# Substitutions in a minibinder against coatomer subunit zeta

The target was coatomer subunit zeta from Mesangiospermae.

Target sequence: MSPPFSSSHQPPKSPNPNLIVEKDCPSVKNIILLDSDGKRVAVKYFSDDWPTNVAKESFEKLIFTKTQKTNARAEAEIVMFENNIVVYKFVQDLHFFVTGGDDENELILVTALQAFFDSVGLLLRGNVEKREALENLDLILLCIDEIADGGIILETDPNVIAGKVASNSIDSGAPLSEQTLSQALATAREHLTRSLLK

Starting binder: MSEEERERKVEKLIEKLKRYASILGVSGISESQFRRIARSLLDDFEEFGIDVDDEEDEESVEFIRLYIIDLLLLIRALRRQ

Predicted structure:
């Protein structure tokens, strides 16, 4: 009997049930962008596995050393060591990495990596190289923040990510009024009716 | 259709709405408003025989996409008044 996947936050019932203690919230330990020399371009760590900057820099050196000679340009690649799964992909002089725990689903990690890779590509308008990344570092850091919060994966659609990051013309940010919503729904339905009659 | 099937389709439409709202820079839509929009859209699609699950019917897929975009652009335009 499958555990419930309720749309409410109902707890699992039954003894070790349900989700089978499966996480309801896919997560990552870090998101890292290095250059072709292994130097940091943009990073965010969500796990206490790296409590000091020295530990973070050592990890970055390790993943670069383990991956730099691989052909991760056509498709993402995966490497596993210690308690980590690292998925990675390269373009030009940039190396993209996402790390999860060894208990995480690799497909979920690759999805997060692809989201990061593709959204940066959209934000840099296809010119994905270190110089362009450094000139737009704020956008890349915002991109990382849209993908994950506290390590919890929030968004994986690169068009949504890039749109949120690139948009400065939010329509004031004010809450949508019910009157405006009702008017928009009515007008859209009118357009729908006209379209079907063509 | 069952209430559970309807809620699943509503959730599917909410996902699409949030994606396009982000792309088009339309903010300020609450979770309850996304749900209200999705329910209204699903009612319209059912009335006109459009199945949100028929991903192989390219005309229906495109129609759903364009309707969502039109609605969000209308919201954006009306708020700037």
């Amino acid at each position: 009997m499958s555990p419930p996947f309720s749309s409410s936050h109902q707890p699992p019932k039954s003894p070790n049930p349900n989700l089978i203690v499966e996480k309801d919230c896919p997560s990552v330990k870090n998101i890292i962008l290095l250059d072709s020399d292994g130097k940091r371009v943009a990073v965010k760590y969500f796990s206490d596995d790296w409590p000091t900057n020295v530990a973070k820099e050592s990890f970055e050196k390790l993943i670069f050393t383990k991956t730099q000679k691989t052909n991760a340009r056509a498709e993402a690649e995966i490497v596993m060591f210690e308690n980590n799964i690292v998925v990675y992909k390269f373009v030009q002089d940039l190396h993209f990495f996402v790390t999860g725990g060894d208990d995480e689903n690799e497909l979920i990690l690759v999805t997060a990596l692809q989201a990061f890779f593709d959204s940066v590509g959209l934000l840099l308008r296809g010119n994905v190289e270190k110089r362009e990344a450094l000139e737009n570092l704020d956008l890349i850091l915002l991109c990382i923040d849209e993908i994950a919060d506290g390590g919890i994966i929030l968004e994986t659609d690169p068009n949504v990510i890039a749109g949120k990051v690139a948009s400065n013309s939010i329509d004031s940010g004010a809450p949508l009024s019910e009157q405006t919503l009702s008017q928009a729904l009515a007008t859209a339905r009118e357009h729908l009716t006209r379209s079907l009659l063509k | 259709m069952s209430e559970e099937e309807r809620e699943r389709k509503v959730e599917k439409l909410i996902e699409k709405l949030k994606r396009y709202a982000s792309i088009l820079g339309v903010s300020g839509i609450s979770e309850s408003q996304f749900r209200r929009i999705a329910r209204s859209l699903l009612d319209d699609f059912e009335e006109f025989g459009i199945d949100v699950d028929d991903e192989e019917d390219e005309e229906s897929v495109e129609f759903i996409r364009l309707y969502i975009i039109d609605l969000l652009l209308l919201i954006r335009a009306l708020r700037r008044q």

Every structure here was modelled, and every verdict on binding is a prediction drawn from those models, not a measurement.

## 1. S22L

The predicted effect of S22L on binding was negative. Ser22, in the binder's first helix, had no steady contact with the target, and with leucine there the binder could not be placed reliably. No lost contact explained the result, and the starting design was kept.

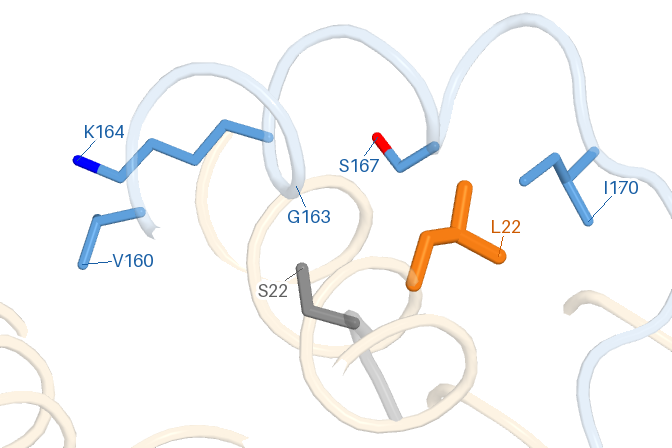
S22L, with the old side chain gray, the new one orange, and target residues including Val160, Lys164 and Ser167 blue. Only one of the repeated predictions is pictured each time, with dashes for its possible hydrogen bonds; the discussion ignores those that don't recur across predictions.

## 2. R79M

After R79M, the predicted affinity was about the same. Arg79, in the binder's third helix, had formed a salt bridge with target Asp171, hydrogen-bonded to the backbone of target Ala174 and rested against target Leu176. Methionine kept only the leucine contact, suggesting that nonpolar packing could suffice here. With nothing gained, arginine stayed.

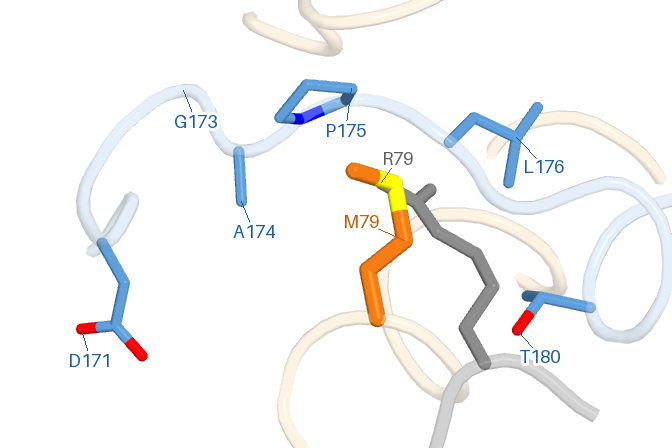
R79M with target Asp171, Ala174 and Leu176.

## 3. F48L

The binder bearing F48L was predicted to underperform the starting design. Phe48, in the binder's second helix, had lain against target Leu192 and Leu196, whereas this candidate found no convincing placement. Leucine is also hydrophobic, so the ring's size and shape probably mattered. Phenylalanine was retained.

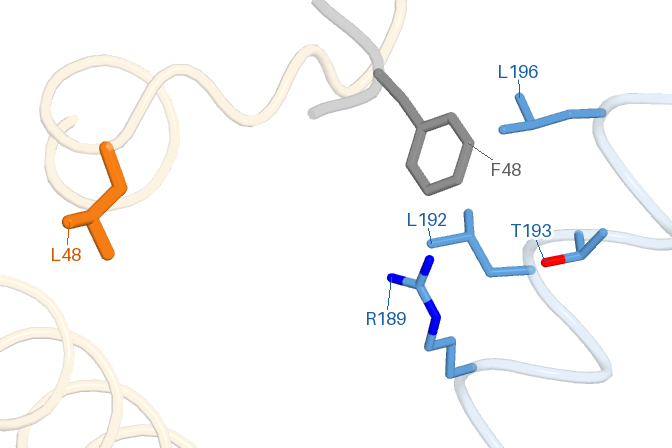
F48L laid onto the earlier pose, with target Arg189, Leu192, Thr193 and Leu196.

## 4. S22R+I23R

S22R+I23R was a probable improvement in modelled binding. In the binder's first helix, position 22 still had no steady partner, while position 23 exchanged packing against target Asn159 for a glancing contact with target Asp149. The binder also shifted on the target. Arginine may suit that acidic neighbour, but so faint a contact explained little, and neither substitution could be credited alone. Both were carried forward.

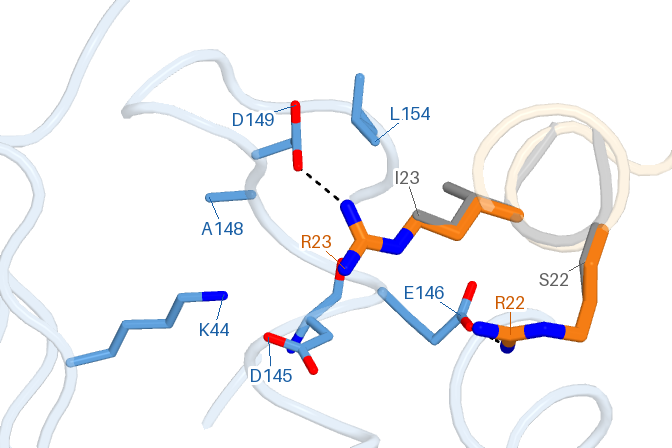
S22R+I23R, with the old binder laid onto the new pose, near target Asp145, Glu146 and Asp149.

## 5. Q33H

If tested, Q33H would be expected to come out behind the best design so far. In the binder's second helix, histidine preserved glutamine's packing against target Leu176 and Leu181 and its hydrogen bond to target Glu178, but lost the bond to the Leu176 backbone. The pose shifted, and binder Leu66 met target Ile152. The ring perhaps could not satisfy both polar partners as the flexible amide had, and glutamine stayed.

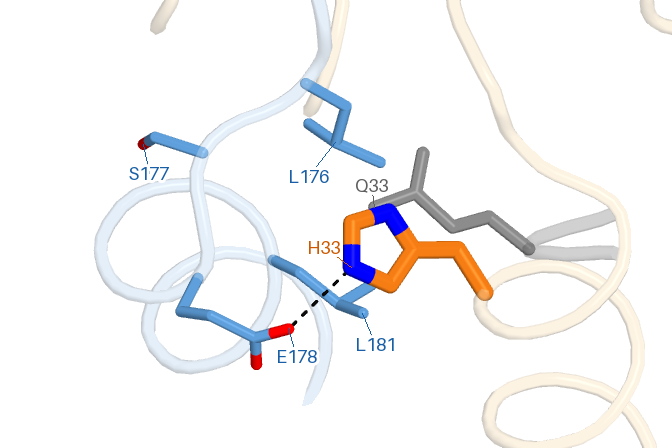
Q33H with target Leu176, Glu178 and Leu181.

## 6. R36P

R36P had a negative effect on computed binding. Binder Arg36 had formed a salt bridge with target Glu178, and the proline candidate had no dependable pose. Proline removes the charge and lacks the backbone hydrogen-bond donor a helix needs, so it may also have distorted the binder's second helix. It was dropped.

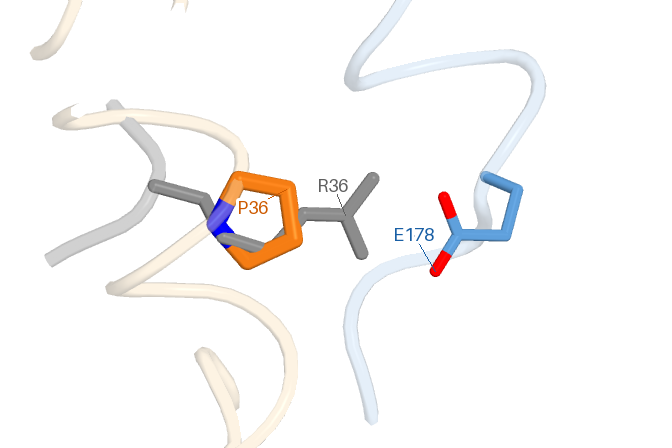
R36P with target Glu178.

## 7. R65L

After R65L, the predicted affinity was far lower. Arg65, in the binder's third helix, had no consistent target partner at this stage, yet replacing it left the binder's placement uncertain. The contacts did not account for so large a loss. Arginine was kept.

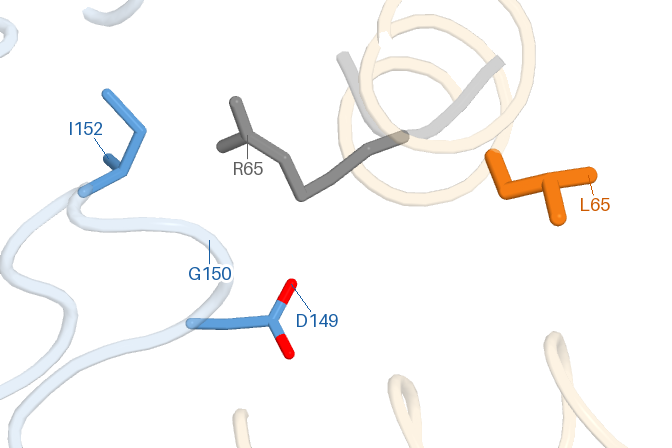
R65L laid onto the earlier pose, with target Asp149, Gly150 and Ile152.

## 8. D70K

In the models, the binder bearing D70K underperformed the best design so far. Asp70, in the binder's third helix, had touched and hydrogen-bonded to target His191. With lysine, no reliable pose emerged. Reversing the charge may have been unfavorable here, and the substitution was set aside.

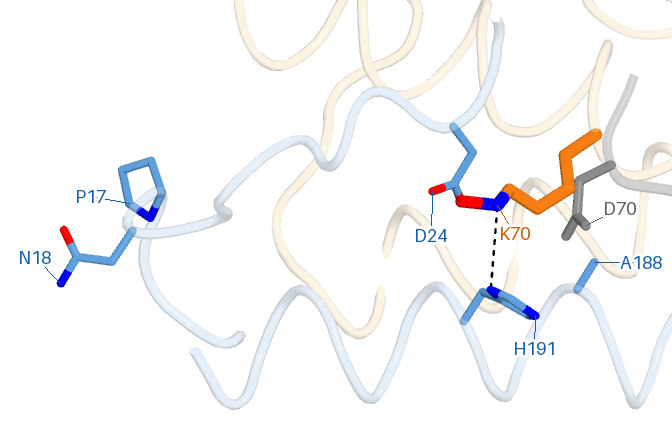
D70K with target residues including Ala188 and His191.

## 9. R36K

R36K was a probable wash for predicted binding. Lysine kept the salt bridge to target Glu178, suggesting, alongside the proline result, that a helix-compatible positive residue was enough. The pose shifted, giving binder Arg76 a hydrogen bond to the backbone of target Leu154 but placing it near the like charge of target Lys164. Binder Arg36 stayed.

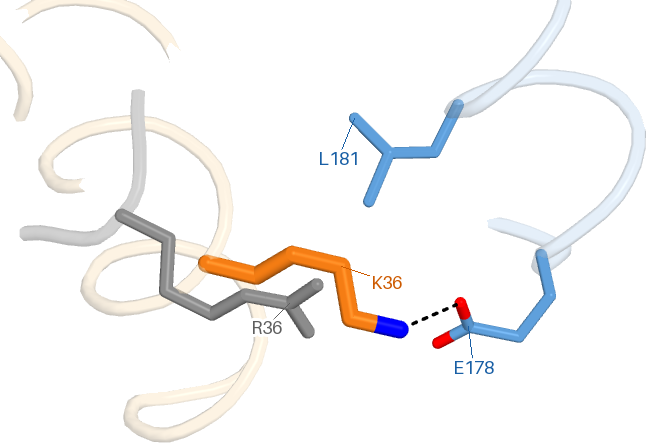
R36K with target Glu178 and Leu181.

## 10. Y67Q

Put to a test, Y67Q would be expected to finish far ahead of the best design so far. Tyr67, in the binder's third helix, had covered target Ala188, Arg189 and Leu192, of which glutamine touched only Leu192. Elsewhere, however, binder Arg23 gained a hydrogen bond to target Asn136, binder Leu24 met target Asp138, and binder Phe45 reached target Leu192.

Removing the bulky ring plausibly let the binder's other helices settle against the target, trading local contact for a broader fit. Y67Q was carried forward with S22R+I23R.

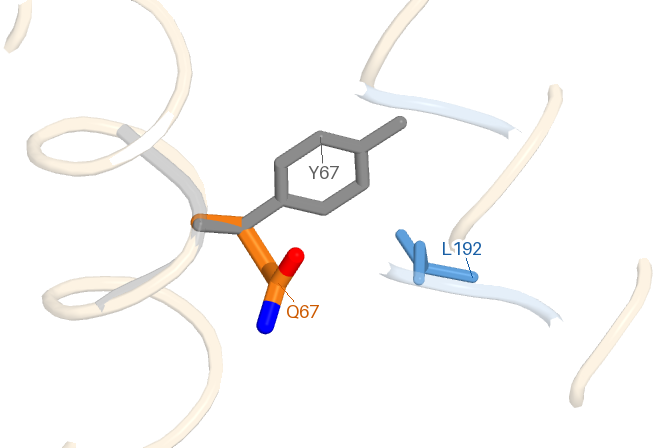
Y67Q, with the old binder laid onto the new pose, beside target Leu192.

## 11. I37M+R79Y

The computed effect of I37M+R79Y on binding was negative. Met37, in the binder's second helix, lay against target Leu181 as isoleucine had. Binder Tyr79 packed against target Ala174 and Leu176 and bonded to their backbones, but lacked arginine's salt bridge to target Asp171.

Binder loop residues Gly25 and Ser27 also lost their hydrogen bonds to that aspartate, and binder Arg23 lost a salt bridge to target Asp138, although binder Asp70 gained packing against target His191. The polar losses may have outweighed the gains, but neither substitution could be blamed alone. Both were discarded.

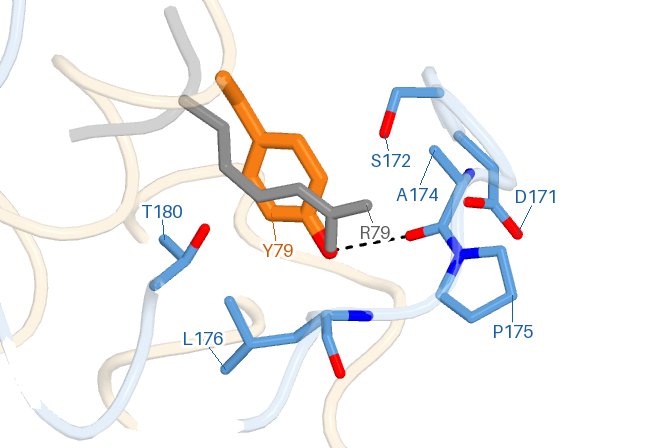
R79Y with target Asp171, Ala174 and Leu176.

## 12. L73F

After L73F, the modelled affinity was lower. Leu73, in the binder's third helix, had sat against target Leu142, while phenylalanine merely grazed target Leu154. The larger, rigid ring apparently could not reproduce the fit between the two leucines, and it was not adopted.

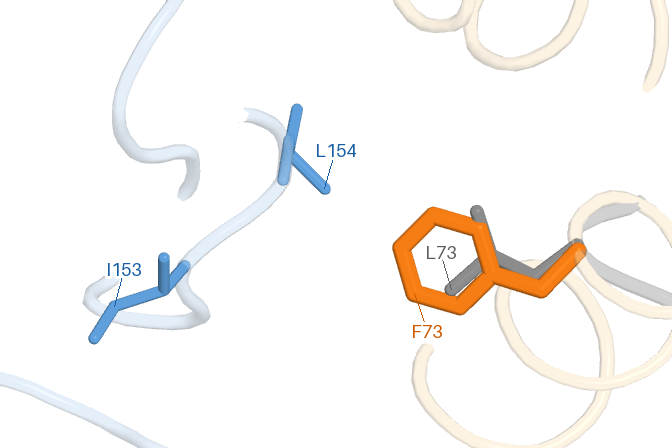
L73F, with the old binder laid onto the new pose, near target Ile153 and Leu154.

## 13. I69M

The binder bearing I69M was predicted to fall far short of the best design so far. Ile69, in the binder's third helix, had nestled against target Leu137 and Asp138, but methionine held no steady contact. Binder Tyr20 lost its packing against target Asp138, and binder Arg23 its bonds to target Asn136 and Asp138, while binder Arg80 picked up a contact elsewhere. The branched isoleucine, which was kept, probably helped seat this whole patch.

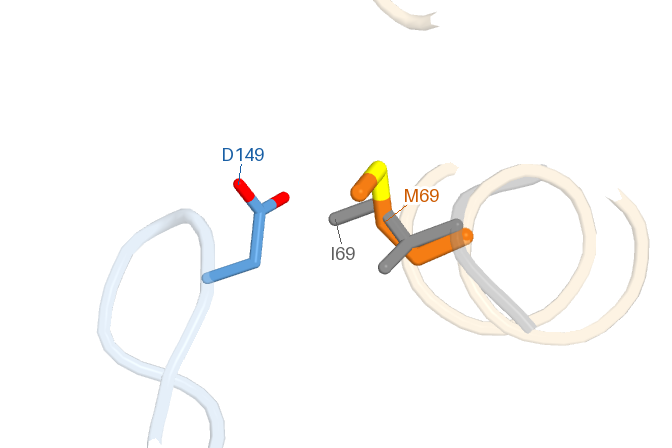
I69M, with the old binder laid onto the new pose, near target Asp149.

## 14. Q67E

Q67E was a probable impairment to predicted binding. Glutamate still touched target Leu192, but binder Asp70 lost its hydrogen bond to target His191. Binder Leu71 and Leu74 both left target Ala188, with Leu74 gaining target Ala184. Since glutamate and glutamine are nearly the same shape, the likely cost was a charge beside a hydrophobic surface. Glutamine stayed.

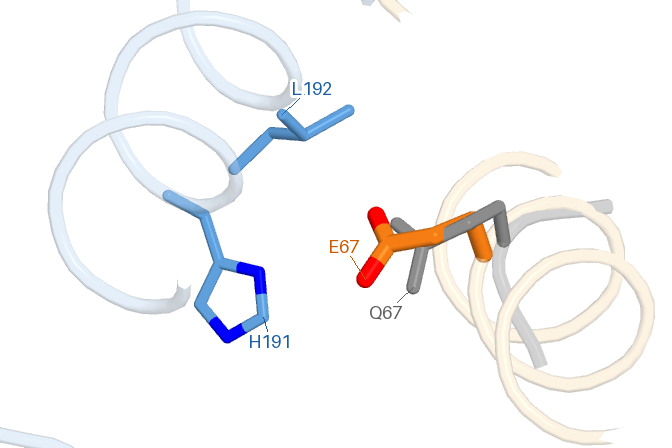
Q67E with target His191 and Leu192.

## 15. L73H

If tested, L73H would be expected to land far behind the best design so far. Histidine lost the contact with target Leu142 and found no stable replacement. The pose shifted, and although binder Asp70 gained packing against target His191, binder Tyr20 and Arg23 lost their hold on the target's Asn136 and Asp138 patch. As with phenylalanine, a ring seemed to fit poorly, and polarity perhaps added to the cost. Leucine was retained.

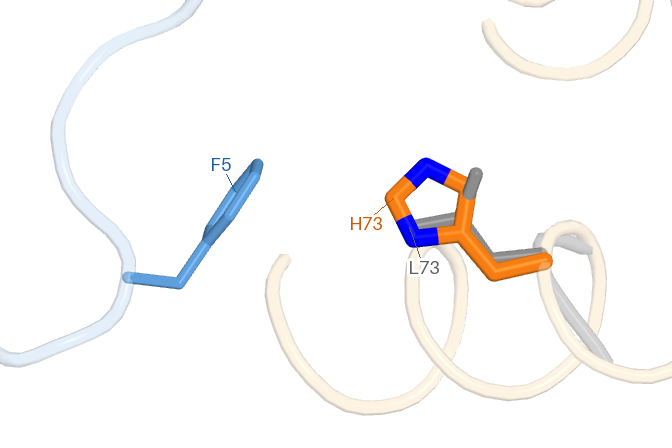
L73H, with the old binder laid onto the new pose, near target Phe5.

## 16. D70E

The predicted effect of D70E on binding was strongly positive. Binder Asp70 had hydrogen-bonded to target His191, whereas glutamate had no steady target partner. Binder Leu74 moved off target Ala188 and His191 and onto target Ala184. The longer acid may have let the helix reseat without the charge reversal of D70K. However, a similar move had accompanied Q67E, so the contacts left the gain largely unexplained. D70E was kept.

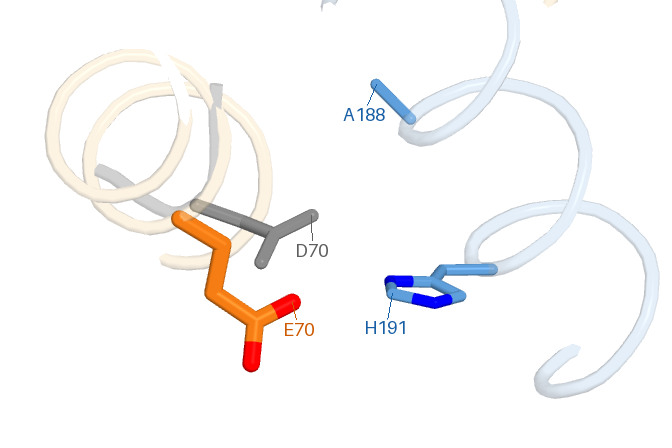
D70E with target Ala188 and His191.

## The final design and what the target wants

The best design overall carried S22R+I23R+Y67Q+D70E. It was predicted to bind far better than the start, with a confidently modelled interface.

Final binder: MSEEERERKVEKLIEKLKRYARRLGVSGISESQFRRIARSLLDDFEEFGIDVDDEEDEESVEFIRLQIIELLLLIRALRRQ

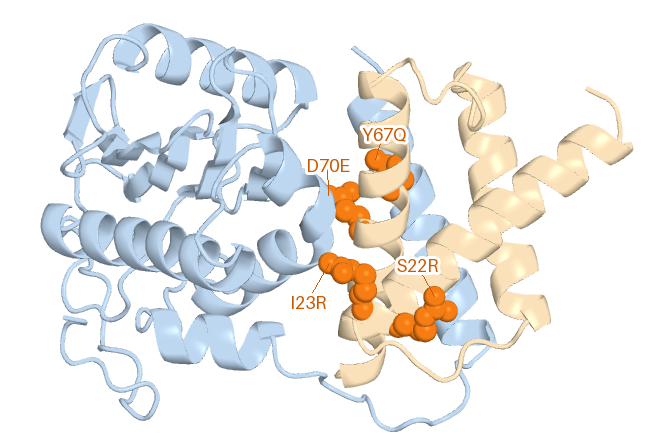
The final complex, with the target pale blue, the binder pale orange and the side chains that differ from the start as orange spheres.

The predictions favored hydrophobic cover along the target helix from Leu181 to Leu196, supplied by binder Ile37, Phe45, Phe48, Phe63, Leu71, Leu74 and Leu78. Polar contacts bordered it, with binder Gln33 and a positive residue at 36 engaging target Glu178, and binder Asp44 and Glu47 pairing with target Arg189. Binder Gly25, Ser27, Gly28 and Arg79 held the target loop from Asp171 to Leu176. Many of these positions were never varied, so their importance was inferred from structure alone.

At the target patch from Leu134 to Leu142, the models favored branched aliphatic side chains at binder positions 69 and 73, alongside polar contacts from binder Arg23 and Arg65. They also preferred neutral glutamine at binder position 67 and glutamate at 70, even though both made less direct contact than the residues they replaced.

In the binder, the predictions argued against leucine at 22, 48 or 65, histidine at 33, proline at 36, tyrosine or glutamate at 67, methionine at 69, lysine at 70, rings at 73, and the pair I37M+R79Y.